# A nanobody against a GyrI-like domain: review of the interface

A tryptophan on one of the target's helices, lying against an arginine of the binder, marked this site out. The target was a GyrI-like domain-containing protein from Pseudomonadota, possibly one domain of it, and the binder was a 122-residue nanobody. All structures here were computed, and every verdict on binding is a prediction drawn from them, with nothing measured.

Target: MEVVEQGGMTVAGVLVQAPWQRLWDEVPKAWQQVFQRAPELQALQQGPFMDVSLGLVDSAYLQLVGVRLREGAAVPRGFTAVHIPAQKLLRHRHVGPAAGIADSFGAMYAWARRHGVALGDFKLDFGYLPSGDETEHELLAGLLPEVAWRSAHAG

Starting nanobody: QVQLQESGGGLVQAGGSLRLSCAASGNTSSIGTMGWYRQAPGKEREFVASISLYGITKYADSVKGRFTISRDNAKNTVYLQMNSLKPEDTAVYYCAVTAYSRYSPRHGREYWGQGTQVTVSS

The predicted pose of the binder on its target:
């Protein structure tokens, strides 16, 4: 568990906007679209595939799955892009199956509570592979006060 | 795609003990948290206990110190040891798990067993 300063980033991918109960159907479909384009994304991505929990808008959850873009990279056609400003995040390395990631986030919130660190709802999850063979994830949660993300348009 | 099979319920005198078991089958690699809920006649279903993949437990206040939850990850089985049983513990006990897709590891889906009756006579 470590509080880090994370520089701003642009994330591009497939956006899911849905009620909680629909996310387990819709997010896998979004990943299929992303992974179908994995060869194209290799030249554009900085780091592994990743998932962003962008929050609740109009009673729907926003999840963006895709890649962090390298500086100067163009947004792939058909992808949604958002800018995440520089901010402090709590970082935790998850080692184990994906079924344990929710527990790892729970442990991050418990750790923050014990150490007087206030966390919001913004989350990042890095480490997805097209093969599905990943065994580690880098998990991050945003500190309060929340730092607003915003849409990023291809220039 | 997760099936749950409960066992161990029955009739017991107040002060007695029972051990409930719940075995999961199907896509068991997706299972995160496992737990127990109960529903007495005429009441809403209530949380009893849960245990995370890494062994972190939570208990309802009404059962703390009397009930112990545990799990065997190799067998995909969760247990509830119920000691010092009281008539108010009489209920149908339901096993529940939260499963997570690799693609959606924070957006769990709940699966429920059919329930097992626990009756505590005074």
């Amino acid at each position: 568990m470590e509080v880090v300063e994370q520089g701003g980033m642009t994330v591009a991918g497939v956006l899911v906007q849905a009620p909680w109960q629909r996310l387990w159907d819709e997010v896998p479909k979004a990943w299929q679209q992303v992974f179908q384009r994995a060869p194209e994304l290799q030249a554009l991505q900085q780091g592994p595939f990743m998932d962003v929990s962008l929050g609740l808008v109009d009673s729907a959850y926003l999840q963006l799955v895709g890649v962090r873009l390298r500086e100067g990279a163009a947004v792939p056609r058909g992808f949604t892009a958002v800018h995440i400003p520089a901010q402090k995040l709590l970082r935790h390395r998850h080692v184990g199956p994906a079924a344990g990631i929710a527990d790892s986030f729970g442990a991050m919130y418990a750790w923050a509570r014990r150490h007087g660190v206030a966390l919001g709802d913004f989350k990042l999850d890095f480490g997805y592979l097209p093969s599905g063979d990943e065994t580690e994830h880098e998990l991050l949660a945003g500190l309060l006060p929340e730092v607003a993300w915003r849409s990023a348009h291809a220039g | 795609q997760v099936q749950l099979q409960e066992s161990g319920g029955g009739l017991v005198q107040a002060g007695g003990s029972l051990r409930l078991s719940c075995a999961a089958s199907g896509n068991t690699s997706s299972i995160g948290t496992m737990g127990w809920y109960r529903q007495a006649p005429g009441k809403e279903r209530e949380f009893v206990a849960s245990i995370s993949l890494y062994g972190i437990t939570k208990y309802a206040d009404s059962v703390k110190g009397r009930f112990t939850i545990s799990r065997d990850n190799a067998k995909n089985t969760v247990y509830l040891q119920m000691n010092s049983l009281k008539p108010e513990d009489t209920a149908v006990y339901y096993c529940a798990v939260t499963a997570y897709s690799r693609y959606s590891p924070r957006h769990g889906r709940e699966y429920w067993g059919q329930g097992t009756q626990v009756t505590v006579s005074s």

Numbering runs sequentially along each chain, without an antibody scheme. At the start, the binder's CDR3 reached from the target's Trp20, Trp24 and Trp31 to a polar patch around Asp51 and a loop carrying Glu134. CDR2 lay beside the target's Ala99. Each variant was made from the best design so far, called the template, and compared with it.

## CDR3 and the target's tryptophans

Predicted binding fell sharply after Gly32→Asp/Arg109→Tyr. In the template, Gly32 of CDR1 had grazed the target's Ala99, and Arg109 of CDR3 had rested against the target's Trp24. The variant had no reliable pose, so its contacts could not be read, and neither substitution could be blamed alone.

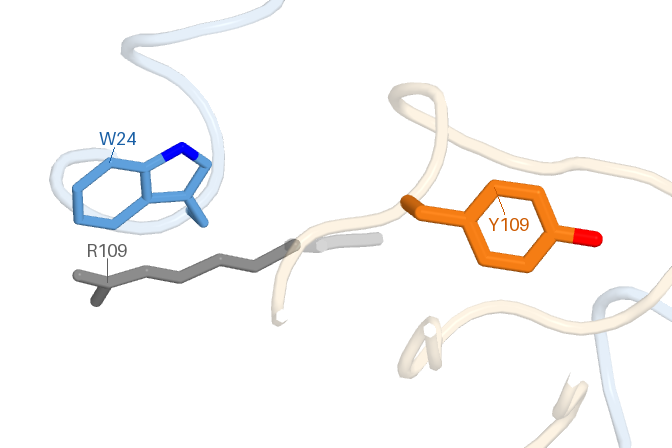
Arg109→Tyr laid onto the template's pose beside the target's Trp24, with the old side chain gray, the new one orange and target residues blue. Dashes in these pictures mark polar contacts in a single prediction; some don't hold up in repeat predictions, and the text doesn't count them.

In the Tyr103→Ile/Arg109→Phe variant, modelled recognition of the target was far poorer than in the template. The binder's Tyr103 had lain against the target's Pro28, Trp31 and Phe35, with a backbone hydrogen bond to Trp31. Again no dependable pose emerged. Both variants had replaced Arg109 with an aromatic ring, which cast suspicion on that exchange without isolating it.

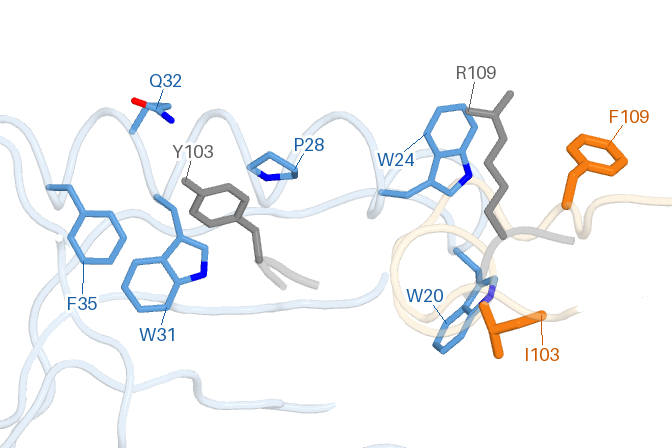
Tyr103→Ile/Arg109→Phe laid onto the template's pose, with the target's Trp24, Pro28, Trp31 and Phe35.

The binder with His107→Val was a stronger predicted hit and became the template. His107 in CDR3 had touched the target's Trp20, Leu23 and Gln63, and valine kept the first two. The neighbouring binder residue Arg106 gained contact with Trp20 and a hydrogen bond to Gln63, although the binder's Pro105 left the target's Tyr128. A compact nonpolar side chain probably suited this hydrophobic spot while leaving room for the arginine.

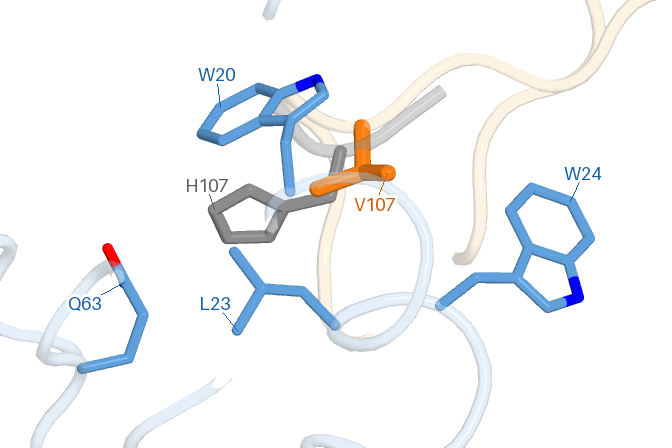
His107→Val near the target's Trp20, Leu23, Trp24 and Gln63.

## The CDR1 edge and the middle of CDR3

The Ser29→Arg variant looked like a wash in the prediction and was not kept. Serine and arginine alike only brushed the target's Ala99, so the added length and charge apparently found no partner at this edge of CDR1.

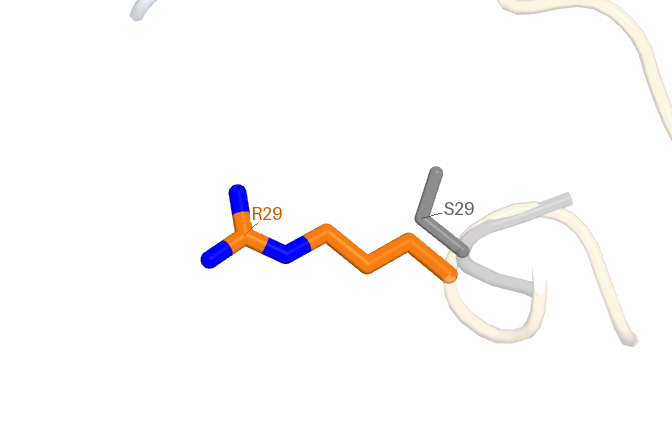
Ser29→Arg, with no target residue close enough to be drawn.

With Tyr100→Phe/Val107→Arg, the binder was expected to bind much less avidly. Phenylalanine kept the tyrosine's contacts with the target's Ala99 and Ala102. Arg107 stayed against the target's Trp20 and hydrogen-bonded to its backbone, but gave up Leu23. Elsewhere, the binder's Tyr103 lost its bond to Trp31, its Ser104 left Val27, and its Arg102 traded Ala98 for a backbone bond to Tyr128. A long, charged residue at 107 may have displaced the loop, though the missing hydroxyl at 100 could also have mattered.

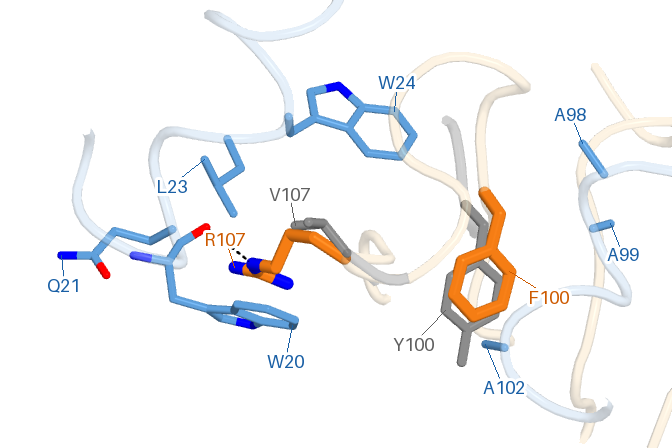
Tyr100→Phe/Val107→Arg among the target's Trp20, Leu23, Ala99 and Ala102.

Introduced into this binder, Arg102→Val/Pro105→Tyr was a large setback for predicted binding. In the template, these CDR3 residues had met the target's Ala98 and Gly132 through the arginine, and its Ile101 through the proline. The variant could not be placed with confidence. Losing the arginine's reach or the proline's constraint on the loop were both plausible causes.

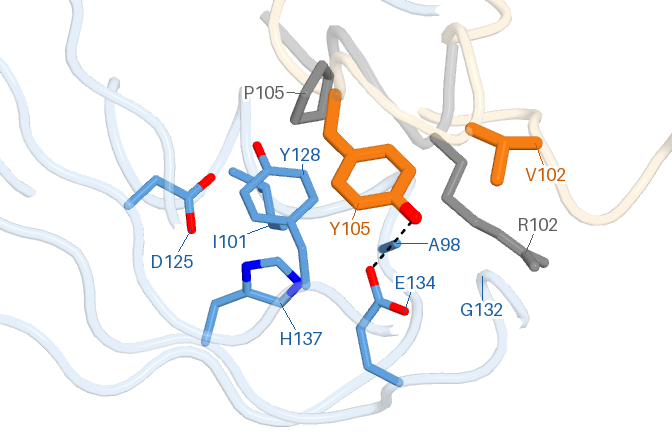
Arg102→Val/Pro105→Tyr near the target's Ala98, Ile101, Tyr128 and Glu134.

Computed binding improved after Tyr103→Glu/Ser104→Ala, and both substitutions entered the template. Glutamate gave up the target's Phe35 but kept Pro28, Trp31 and the backbone bond to Trp31. Alanine stayed on the target's Val27, and the binder's Val107 now also reached Trp24. A methyl group may have suited Val27 better than a hydroxyl did, but this pair could not show which substitution helped.

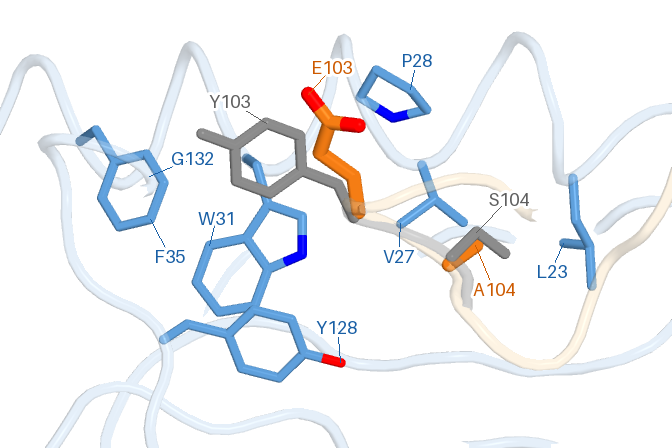
Tyr103→Glu/Ser104→Ala beside the target's Val27, Pro28, Trp31 and Phe35.

In the Ser29→Tyr/Val107→Tyr variant, predicted recognition was much poorer than in the template. Tyr107 kept the target's Trp20 and Leu23, added Val27, and hydrogen-bonded to Asp51 and Gln63. The binder's Tyr29 met the target's Trp24, while binder residues 101 and 107 left it. Arg106 of the binder lost Trp20, and the target's Ala98 passed from the binder's Arg102 to its Pro105. The rings seemed to have won their contacts by rearranging the existing fit, though their separate effects were unknown.

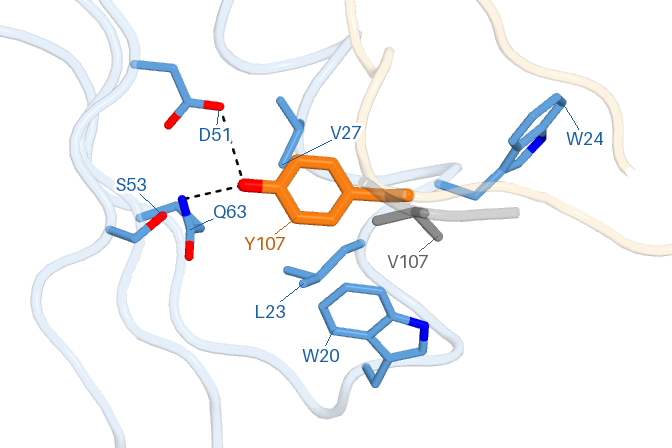
Val107→Tyr with the target's Trp20, Leu23, Val27, Asp51 and Gln63.

## CDR2 and the surface around the target's Ala99

The binder with Tyr54→Gly ranked as a stronger predicted hit, and the glycine was carried forward. This CDR2 tyrosine had leaned on the target's Gly100, whereas glycine made no lasting contact. The contacts did not explain the gain, although relief of crowding or a freer CDR2 turn was possible.

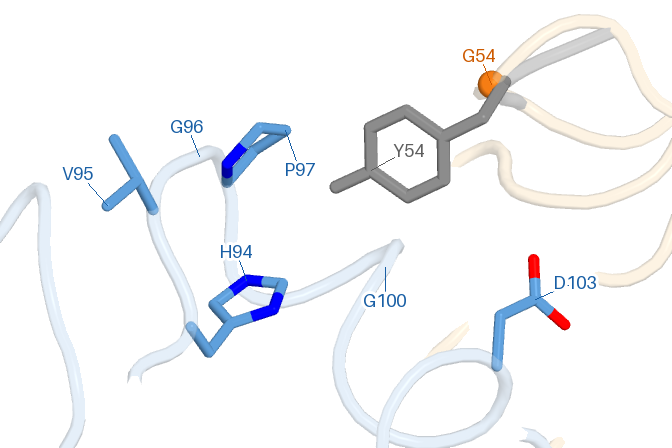
Tyr54→Gly near the target's Pro97, Gly100 and Asp103.

The Gly32→Thr/Leu53→Ile variant looked like a long step backward in the model. Threonine pressed on the target's Ala99, which glycine had only skimmed, while isoleucine lost the leucine's hold on Pro97 and Ala99. In CDR3, Arg102 gained the target's Tyr128 and Val107 lost its Trp24. Either new side chain, both branching close to the backbone, could have disturbed the close approach to this surface.

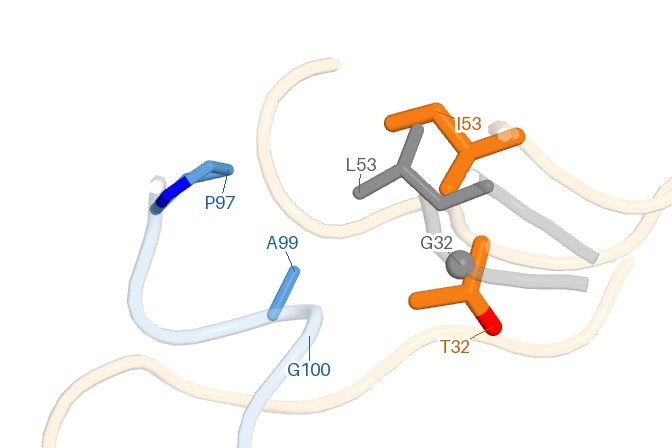
Gly32→Thr/Leu53→Ile beside the target's Pro97, Ala99 and Gly100.

## Polar contacts at the rim and the centre of CDR3

With Arg102→Met, the binder was predicted to hold the target far less avidly. Besides touching the target's Ala98 and Gly132, the arginine had hydrogen-bonded to the backbone of Leu129 and formed a salt bridge with Glu134. The variant yielded no trustworthy pose. Methionine is long and flexible but uncharged, so this single substitution suggested that the arginine's polar tip was needed, consistent with the earlier valine.

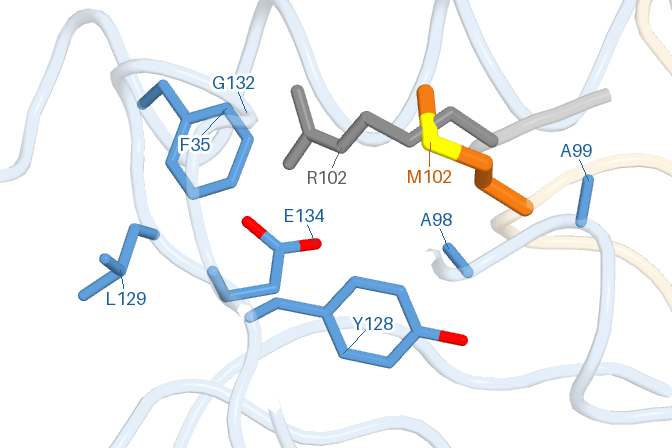
Arg102→Met near the target's Ala98, Leu129, Gly132 and Glu134.

Introduced alone, Gly32→Gln was a major setback for modelled binding. Glutamine sat against the target's Ala99 and hydrogen-bonded to its Asp103, but the binder's Leu53 and Tyr100 both lost Ala99. Glycine had probably been leaving room for those neighbours, an inference that also fitted the aspartate and threonine variants.

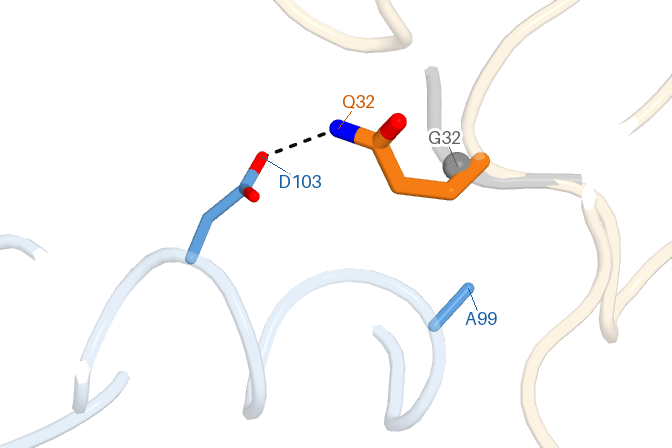
Gly32→Gln with the target's Ala99 and Asp103.

Predicted binding dropped steeply after Glu103→Tyr/Val107→His, which restored two starting residues. Tyrosine kept the target's Trp31 and its backbone bond, and exchanged Pro28 for Phe35 and Tyr128. Histidine kept the target's Trp20 and Leu23 but missed Trp24, and the binder's Arg106 lost Trp20. The earlier advantage of valine over histidine made position 107 the likelier cause.

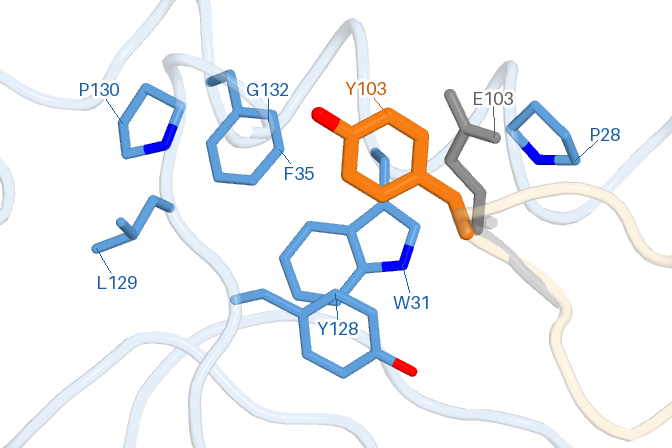
Glu103→Tyr near the target's Pro28, Trp31, Phe35 and Tyr128.

In the Arg109→Asp variant, computed recognition was far poorer than in the template. Arginine had lain against the target's Trp24 and, in this template, formed a salt bridge with Asp25. Aspartate still touched Trp24 but lost the bridge, and the binder's Arg106 came off Trp20. Repulsion from Asp25 may have contributed. Since tyrosine and phenylalanine here had also appeared in much poorer variants, the loss of a long, positive side chain was the common thread.

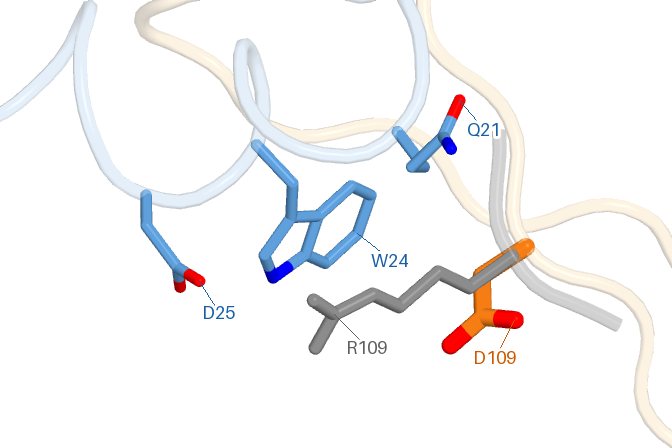
Arg109→Asp beside the target's Gln21, Trp24 and Asp25.

The binder with Glu103→Tyr alone was a comparable predicted hit, so the template kept glutamate. Tyrosine added the target's Phe35 while retaining Pro28, Trp31 and the backbone bond. The binder's Arg102 left Ala98 and bonded to the backbone of Gly132. This tolerance implicated His107, alone or in combination, in the double reversion. It also hinted that Ala104 had supplied the earlier paired gain, although that substitution was never tested alone.

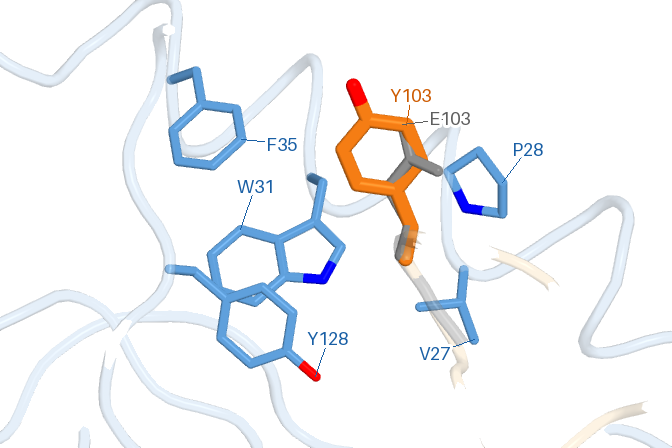
Glu103→Tyr with the target's Val27, Pro28, Trp31, Phe35 and Tyr128.

## The whole interface

The best design carried Tyr54→Gly/Tyr103→Glu/Ser104→Ala/His107→Val. Its interface was confidently modelled, and its predicted binding was far better than that of the starting nanobody.

Final nanobody: QVQLQESGGGLVQAGGSLRLSCAASGNTSSIGTMGWYRQAPGKEREFVASISLGGITKYADSVKGRFTISRDNAKNTVYLQMNSLKPEDTAVYYCAVTAYSREAPRVGREYWGQGTQVTVSS

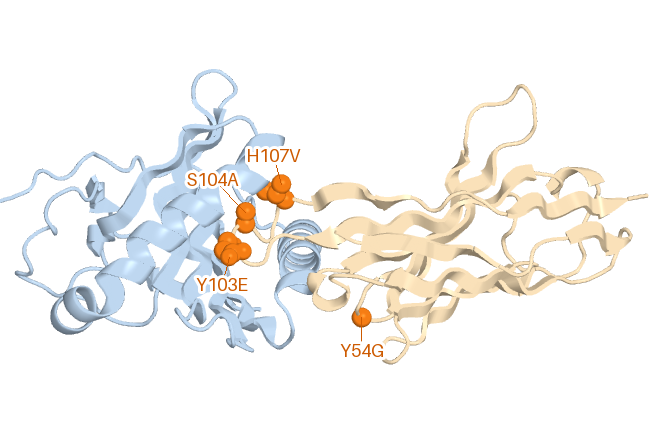
The final complex, with the target pale blue, the binder pale orange and side chains that differ from the start as orange spheres.

The predictions favored a CDR3 with compact nonpolar residues between charged anchors. Binder position 107 did best with valine against the target's Trp20, Leu23 and Trp24, and position 104 probably preferred alanine against Val27. Arginine was favored at 102, facing the target's Glu134, and at 109, facing Trp24 and Asp25. Position 103 accepted glutamate or tyrosine, each with a backbone bond to the target's Trp31.

The binder's Arg106 touched the target's Trp20, Phe105 and Lys123 and hydrogen-bonded to Ser53 and Gln63. It was never varied, so the cost of its like charge beside Lys123 remained unknown. Leu53, Tyr100 and Pro105 of the binder also held steady contacts, but were only changed in pairs.

Around the target's Ala99 and Gly100, the predictions favored glycine at binder positions 32 and 54. They argued against adding a side chain at 32, placing bulky or polar residues at 107, or removing the positive charge at 102 or 109, even where a replacement made new contacts of its own.